The target is a DUF6883 domain-containing protein from the Microgenomates group.

Target sequence: MKLPFKEKACIPKEKLTDYILSESHPVGSSKAKFFRGLGFDETNVDQLAKSILKVARTNNVKSVRKFTYGTNYIVEGVIETPIGKAVKITTVWFMKTEKSRPSFVTAYPV

Starting nanobody, numbered sequentially along the chain: EVQLVESGGGVVQPGGSLRLSCAASGFDFGIYSMSWVRQAPGKGPEWVSSIYGFGGSTYYADSVKGRFTISRDNSKNTLYLQMNSLRPEDTALYYCARENPQSSKPFDKSSQGTLVTVSS

In silico complex, binder last:
């Protein structure tokens, strides 16, 4: 099955600049090192956003994890990167209710 | 409520081994990147190791590479740190921490810590 309401999925730009690409702490630097090593940075954040959204919109949901506070949807897919390397990533999307738009939680390599 | 509870600390001789555990509850453990952090007496926190969600890639500080192994069991909501070839400079309070995916602040939940003392 596909992510519910996949065309309405959203990624606030700040989650990419301030979390995914942040070099300001040891743990963030390991995740930021991964994405920056693929050629993503502050100058092409929109490209990163489009690549992550494409994963959510074009791939099947791998796992659905339900909790009392909402549901996490796990979607894996391949992204093209600025350095020309294709890599597989995990993306996580949160829906507070079954009718909510999916909200980006996190991404990391498979 | 989100909880992280660690165990496995103690006193060990140089060259010895310990295995730390961190039990998680109240959140979707499997999706979170998790870390071990240590703080020696009189020093600031030092990042030790991290593991991505679902048992993905592992990362280590240079000071522990080859001696420590981070792992997780997502079915038990438990994070582990296997510490081998321990040295006196590994003496510290060790705690586990959950990555904060909502801001640039690295962690939004940490355990209280378990003391590891390496002494002859």
């Amino acid at each position: 099955m596909k992510l519910p309401f996949k065309e309405k999925a959203c990624i606030p730009k700040e989650k990419l600049t301030d979390y995914i690409l942040s070099e300001s702490h040891p743990v963030g630097s390991s995740k930021a090192k991964f994405f920056r090593g693929l050629g993503f940075d502050e100058t092409n954040v929109d490209q990163l956003a489009k690549s992550i959204l494409k994963v959510a919109r074009t791939n099947n949901v791998k796992s659905v994890r339900k909790f009392t506070y909402g549901t996490n949807y796990i979607v894996e897919g391949v992204i093209e990167t600025p350095i020309g390397k294709a890599v597989k990533i995990t993306t996580v999307w949160f829906m507070k209710t079954e009718k909510s738009r999916p909200s980006f939680v996190t991404a990391y390599p498979v | 409520e989100v909880q992280l509870v660690e165990s496995g600390g103690g006193v060990v001789q140089p060259g010895g081994s310990l295995r730390l555990s961190c039990a998680a509850s109240g959140f979707d453990f499997g999706i979170y990147s998790m870390s071990w952090v240590r703080q020696a007496p009189g020093k600031g926190p030092e990042w030790v190791s991290s593991i991505y969600g679902f048992g993905g890639s592992t990362y280590y500080a240079d000071s522990v590479k080859g001696r420590f192994t981070i792992s997780r069991d997502n079915s038990k909501n438990t994070l582990y740190l296997q510490m081998n070839s321990l040295r006196p400079e590994d003496t510290a309070l060790y705690y586990c921490a959950r990555e904060n995916p909502q801001s640039s602040k690295p962690f939004d939940k940490s355990s209280q810590g378990t003391l590891v003392t390496v002494s002859s």

All structures and mutation effects described here are computed predictions, not measurements.

Trial 1 combines Ile31→Leu, Tyr52→Leu and Gly53→Ala in the binder. If these mutations were made, binding would probably be severely compromised. In the starting design, Ile31 rests against the target's Ile74 and Val92, while Tyr52 lies against target Lys31, Tyr108 and Pro109 and hydrogen-bonds to the backbone of Ser30. The variant cannot be placed reliably on the target, and no single mutation can be blamed. The starting sequence remains the working design.

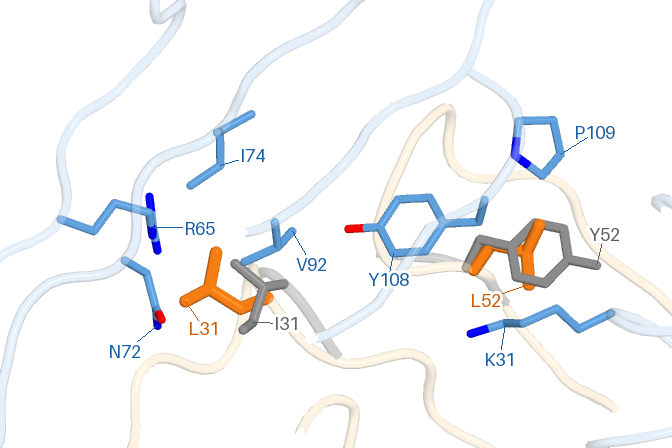
Ile31→Leu and Tyr52→Leu are overlaid on the earlier pose, with old side chains gray, new ones orange and target residues, including Ile74, Val92 and Tyr108, blue. Dashes in these pictures mark polar contacts in a single prediction; the text follows the consensus of the predictions, so the two can differ.

In trial 2, the predicted outcome of Pro106→Gln is no real change in binding. The proline, in the binder's third binding loop (CDR3), sits against target His25. Glutamine only grazes His25 and Pro26, but binder Ser104 gains a backbone hydrogen bond to His25, which may offset the loss. Proline stays.

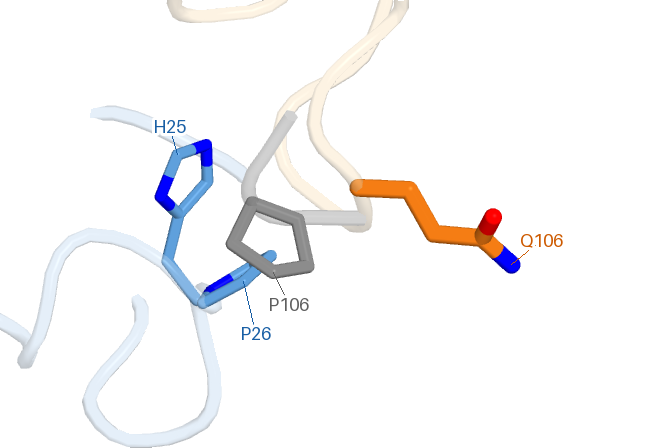
Pro106→Gln is shown beside target His25 and Pro26.

The Gly30→Ala variant of trial 3 looks, in prediction, like a better binder than the working design. Both residues merely brush target Arg65 and Tyr108, so the contacts do not explain the gain. Alanine allows fewer backbone conformations than glycine and may steady the first binding loop (CDR1). It is carried forward.

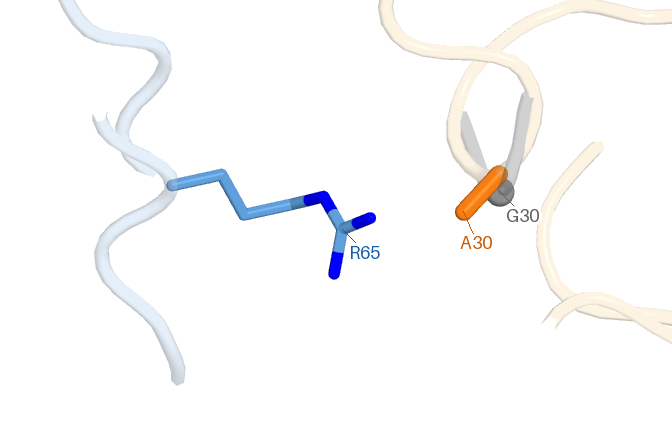
Gly30→Ala is shown beside target Arg65.

Trial 4 makes Asp28→Leu, Ser103→Asn and Phe107→Tyr, and computed affinity turns out far lower. Asp28 had formed a salt bridge with target Arg65 and a hydrogen bond to Asn72, neither of which a leucine side chain can supply. That is a plausible cause, but Phe107 also had a contact to lose, with target Val27, and the variant yields no dependable complex to inspect. All three mutations are dropped.

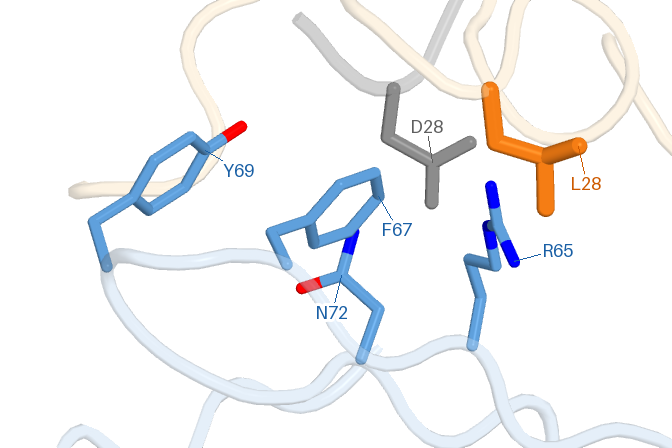
Asp28→Leu is shown with target Arg65, Phe67, Tyr69 and Asn72.

For trial 5, Phe54→Val, the prediction is a loss of affinity. From the second binding loop (CDR2), the phenyl ring spans Ile74, Thr90 and Tyr108 on the target's strands, whereas valine reaches only Ile74. Binder Ala30 gains contact with target Arg65, but binder Tyr52 loses its hydrogen bond to target Ser30. Valine is still nonpolar, which suggests that reach matters here as well. Phe54 is retained.

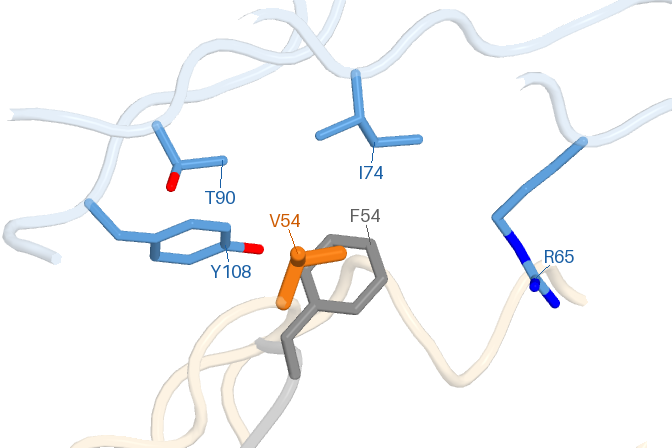
Phe54→Val is shown with target Ile74, Thr90 and Tyr108.

Trial 6, with Gly53→Phe, Tyr59→Lys and Ser104→Leu, is predicted to give a much worse binder. Tyr59 had leaned on target Ser30, while Gly53 and Ser104 made only glancing contacts. A phenyl ring at 53 could crowd target Tyr108, but without a trustworthy bound structure this remains a guess. The working design is unchanged.

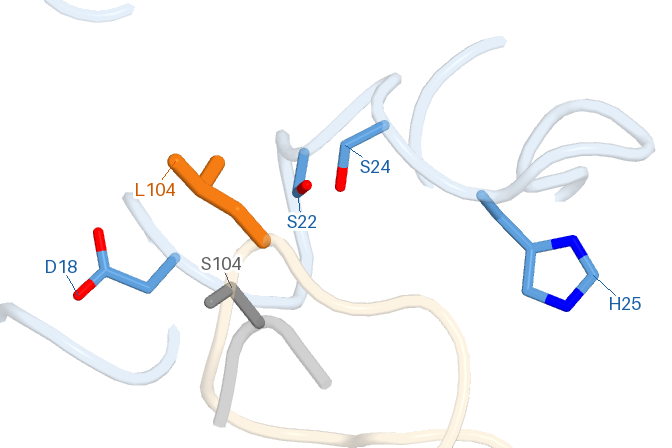
Ser104→Leu is shown with target Asp18, Ser22, Ser24 and His25.

If Tyr52→Asn were made, as in trial 7, binding would be expected to stay about the same. Asparagine keeps contact with target Tyr108 but gives up Lys31, Pro109 and the hydrogen bond to Ser30, and binder Phe54 leaves target Thr90. A new hydrogen bond from binder Ser50 to target Ser29 may compensate. The ring seems dispensable in this setting, but with nothing gained overall, Tyr52 stays.

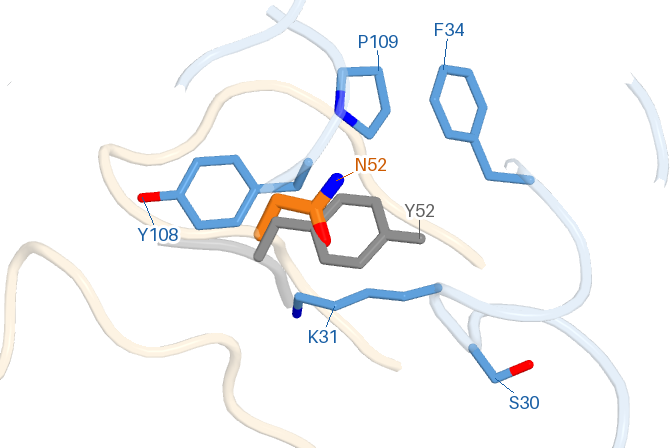
Tyr52→Asn is shown with target Ser30, Lys31, Tyr108 and Pro109.

In trial 8, the modelled outcome of Tyr52→Glu is a large loss of binding. No convincing complex emerges, although the nearby target Lys31 might seem a natural partner for an acid. Since neutral asparagine is tolerated, a reasonable inference is that a carboxylate is costly to strip of water beside target Tyr108 and Pro109. The mutation is discarded.

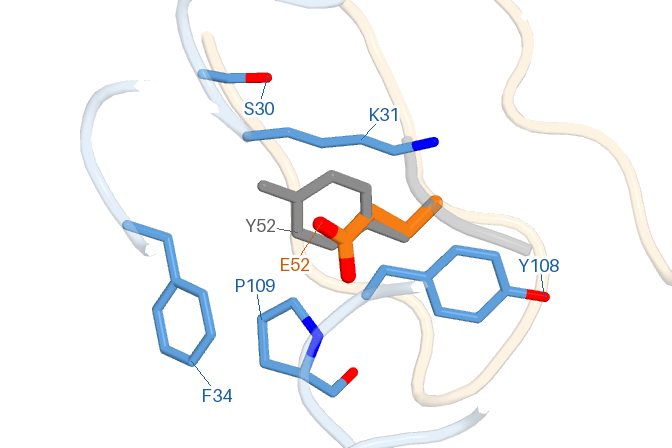
Tyr52→Glu is overlaid on the earlier pose, with target Ser30, Lys31, Tyr108 and Pro109.

The trial 9 variant, carrying Asn100→Gln, Pro101→His and Ser104→Tyr, is predicted to bind better than the working design. His101 preserves the backbone hydrogen bond to target Lys15 and the contact with Tyr19, and it also reaches Val105 and Thr106. Binder positions 100 and 104 still only skim the target, and Tyr52 loses its hydrogen bond to target Ser30. The histidine ring's wider footprint is an attractive explanation, though it is not tested alone. All three mutations enter the working design.

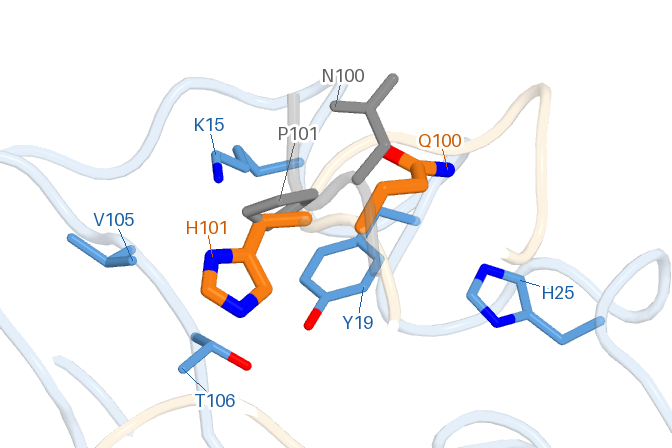
Pro101→His and Asn100→Gln are shown with target Lys15, Tyr19, His25, Val105 and Thr106.

Following Ala30→Val, Gly53→Pro and Gln100→Asn in trial 10, predicted affinity turns out higher. Val30 now settles against target Arg65 and Pro53 against Tyr108, where their predecessors hardly made contact, while the restored Asn100 stays peripheral. Proline may also stiffen CDR2.

The neighbours adjust. Binder Ser33 gives up a hydrogen bond to target Lys31, lies against Tyr108 and replaces binder Ile31 as its backbone hydrogen-bond partner. Binder Phe54 exchanges target Arg65 for Val92. A snugger fit from compact side chains may explain the gain, but the credit belongs to the set, which is carried forward.

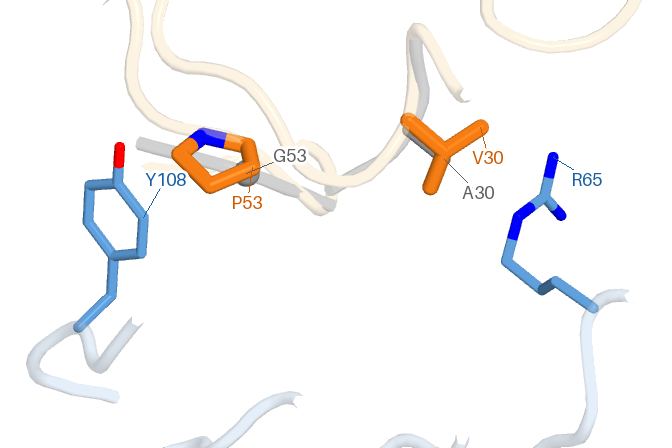
Ala30→Val and Gly53→Pro are shown with target Arg65 and Tyr108.

Trial 11 brings Val30→Trp, Ile31→Tyr and Phe54→Tyr, and the expected result is a far weaker binder. Val30 had touched target Arg65, Ile31 had met Val92, and Phe54 had covered Ile74, Thr90 and Val92. Every replacement is larger and adds a polar group, so together they may overfill this largely nonpolar patch. The variant has no reliable placement and is set aside.

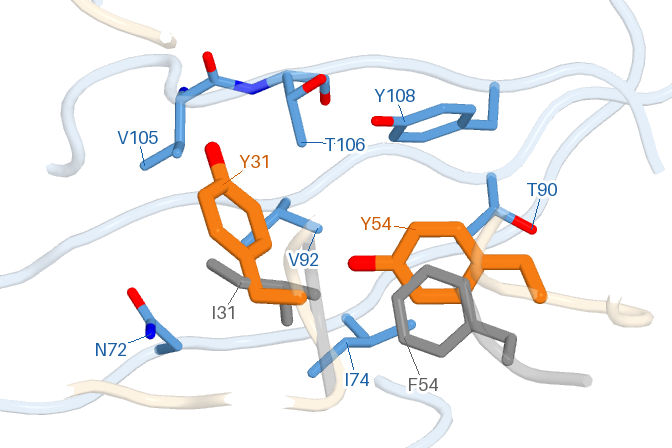
Phe54→Tyr and Ile31→Tyr are overlaid on the earlier pose, with target Ile74, Thr90, Val92 and Tyr108.

Trial 12 is Phe54→Ser. If it were made, binding would be expected to suffer. The small, polar serine holds no lasting contact with the target, giving up Ile74, Thr90 and Val92. Binder Ser33 and Glu99 also lose their hydrogen bonds to target Tyr108. Together with the valine result, this suggests that the ring both covers the patch and supports its neighbours. Phe54 stays.

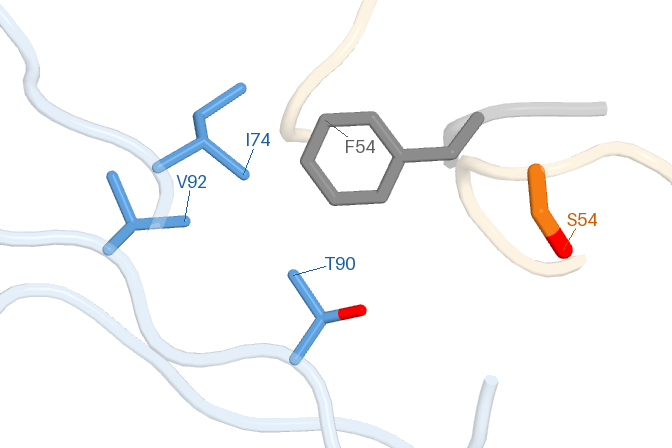
Phe54→Ser is shown with target Ile74, Thr90 and Val92.

In trial 13, the computed outcome of Val30→Pro, Pro53→Gly and His101→Phe is a loss of binding. Pro30 still meets target Arg65, and Phe101 reproduces the histidine's contacts. Gly53, however, scarcely reaches target Tyr108, binder Ser33 loses its hold on that residue, and binder Phe54 leaves target Thr90. This points toward the removal of Pro53 without isolating it. None of the mutations is kept.

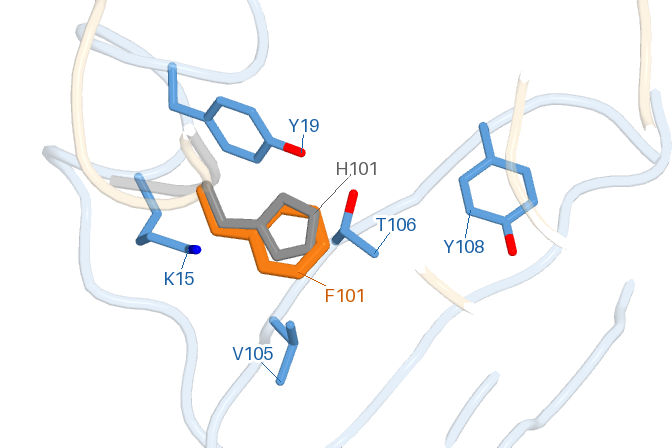
His101→Phe is shown with target Lys15, Tyr19, Val105 and Thr106.

With Asp28→Gly, Tyr59→Gln and Phe107→Gly, the modelled variant of trial 14 looks like a much worse binder than the working design. Gly28 forfeits the salt bridge to target Arg65 and the hydrogen bonds to Tyr69 and Asn72. Position 59 moves from target Ser29 to Ser30, while 107 has no stable contact before or after. The whole binder shifts, with its Ile31 sliding from target Val92 to Asn72 and its Ser33 leaving Tyr108. Losing Asp28 as an anchor is the likeliest reading, though the other mutations may contribute. The variant is rejected.

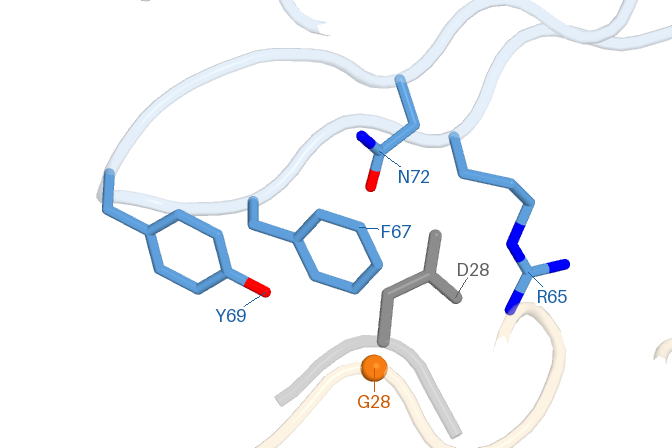
Asp28→Gly is shown with target Arg65, Phe67, Tyr69 and Asn72.

After Phe27→Glu, Ser33→Phe and Asn100→Asp in trial 15, predicted affinity comes out far lower. Phe27 and Asn100 had been marginal at the interface, whereas Ser33 had fitted closely against target Tyr108. A phenyl ring may not fit there, and the added charges could disturb the binder's own loops. No credible complex is available to separate these possibilities, and the working design stands.

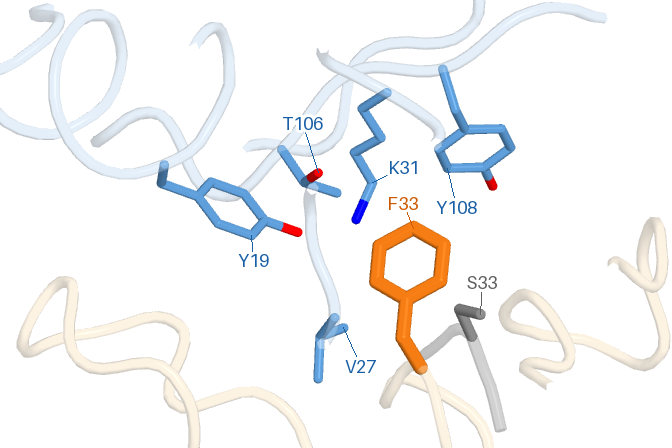
Ser33→Phe is shown with target Tyr19, Lys31 and Tyr108.

For trial 16, which joins Ile31→Tyr, Ser50→Trp and Asn100→Val, the prediction is a large loss of affinity. Ile31 had rested on target Val92, and Ser50 had just reached target Ser29. Both become bulky aromatics, so crowding is plausible, although the variant's position on the target is too uncertain to show it. Tyr31 also appears in trial 11, but in neither case alone. These mutations are dropped.

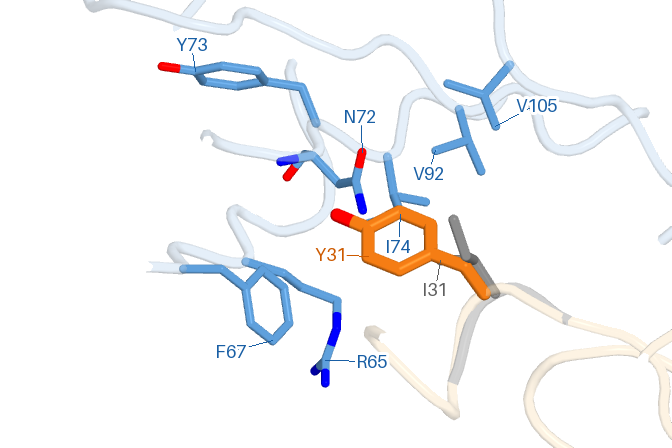
Ile31→Tyr is overlaid on the earlier pose, with target Asn72, Ile74 and Val92.

Trial 17, Tyr52→Leu, is expected to give a worse binder. In the working design, the tyrosine now hydrogen-bonds to the backbone of target Ser29 and lies against Ser29, Tyr108 and Pro109. Leucine only brushes Ser29 and Pro109, while binder Ser33 and Phe54 lose target Tyr108 and Thr90, respectively. A preference for an uncharged side chain that can hydrogen-bond would fit this result and those for asparagine and glutamate, though they come from an earlier design. Tyr52 remains.

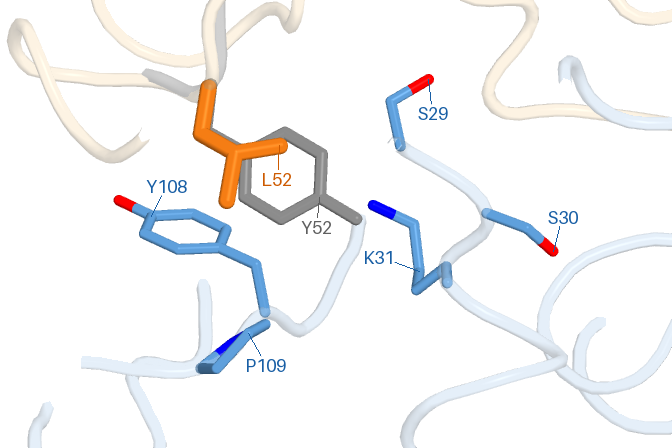
Tyr52→Leu is shown with target Ser29, Tyr108 and Pro109.

If Tyr104→Gln were made, as in trial 18, predicted binding would be essentially untouched. Both residues make a backbone-to-backbone hydrogen bond with target Asp18, which requires no particular side chain. Glutamine adds contact with target Asp18 and Ser22 and a backbone hydrogen bond to Ser24, yet these bring no evident benefit. Tyr104 is kept.

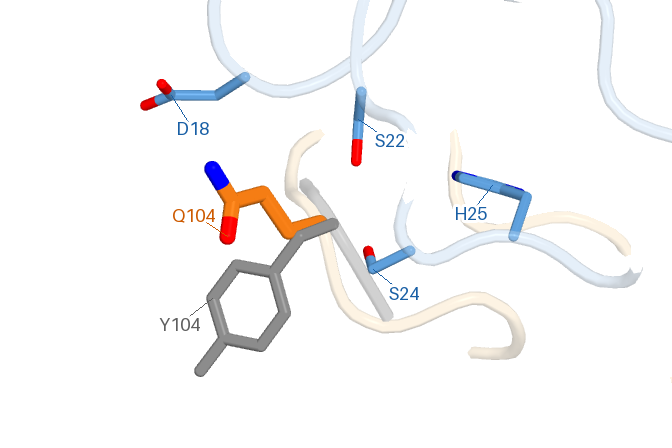
Tyr104→Gln is shown with target Asp18, Ser22 and Ser24.

In trial 19, the predicted outcome of Val30→Arg, Pro53→Asn and His101→Pro is a severe loss of binding. Arg30 would put a positive charge beside target Arg65, Asn53 replaces the ring lying against target Tyr108, and Pro101 would probably give up target Val105 and Thr106. Proline at 101 is tolerated in the starting design, so it seems unlikely to explain everything. No reliable complex confirms these ideas, and the mutations are not adopted.

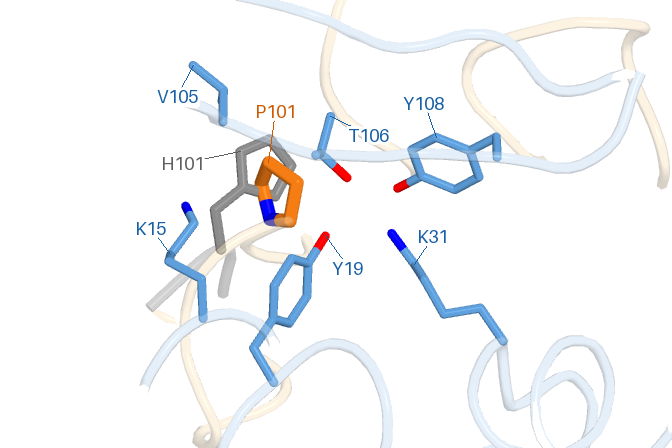
His101→Pro is overlaid on the earlier pose, with target Lys15, Tyr19, Val105 and Thr106.

The best design overall is the one from trial 10, which differs from the start by Gly30→Val, Gly53→Pro, Pro101→His and Ser104→Tyr. It is predicted to bind far better than the starting nanobody, and its interface is modelled with confidence.

Final sequence: EVQLVESGGGVVQPGGSLRLSCAASGFDFVIYSMSWVRQAPGKGPEWVSSIYPFGGSTYYADSVKGRFTISRDNSKNTLYLQMNSLRPEDTALYYCARENHQSYKPFDKSSQGTLVTVSS

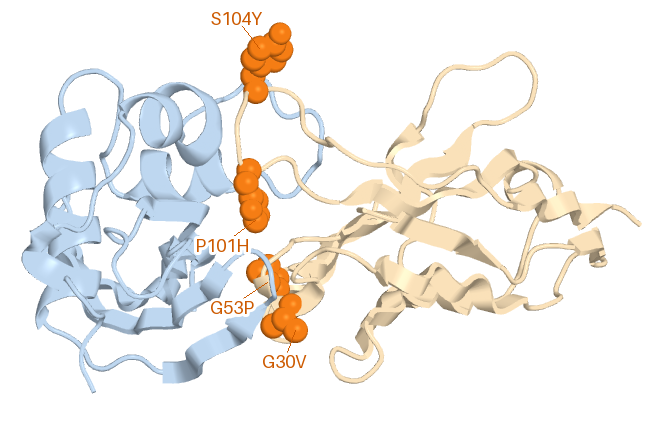
The final complex is shown with the target pale blue, the binder pale orange and the side chains that differ from the start as orange spheres.

Against this target, the predictions favor a binder that covers the strand surface closely. The firmest evidence comes from single mutations. Position 54 does best with a large nonpolar ring over target Ile74, Thr90 and Val92. Position 52 suits tyrosine, or in one setting asparagine, beside target Tyr108. Position 30 prefers alanine to glycine, and valine serves in the best design.

Combined mutations suggest, less firmly, aspartate at 28 to pair with target Arg65 and Asn72, isoleucine at 31 against Val92, and compact serine and proline at 33 and 53 around Tyr108. A flat ring such as histidine at 101 spans target Tyr19, Val105 and Thr106. Binder Glu99, never mutated, forms a salt bridge with target Lys31 and hydrogen-bonds to Tyr19 and Tyr108. Binder positions 104 and 106 appear more forgiving, since each accepts glutamine.

The predictions disfavor shrinking binder Phe54 or placing glutamate or leucine at 52. They also disfavor combinations that remove Asp28 or Pro53, or that put bulky side chains at 30, 31, 33, 50 or 53.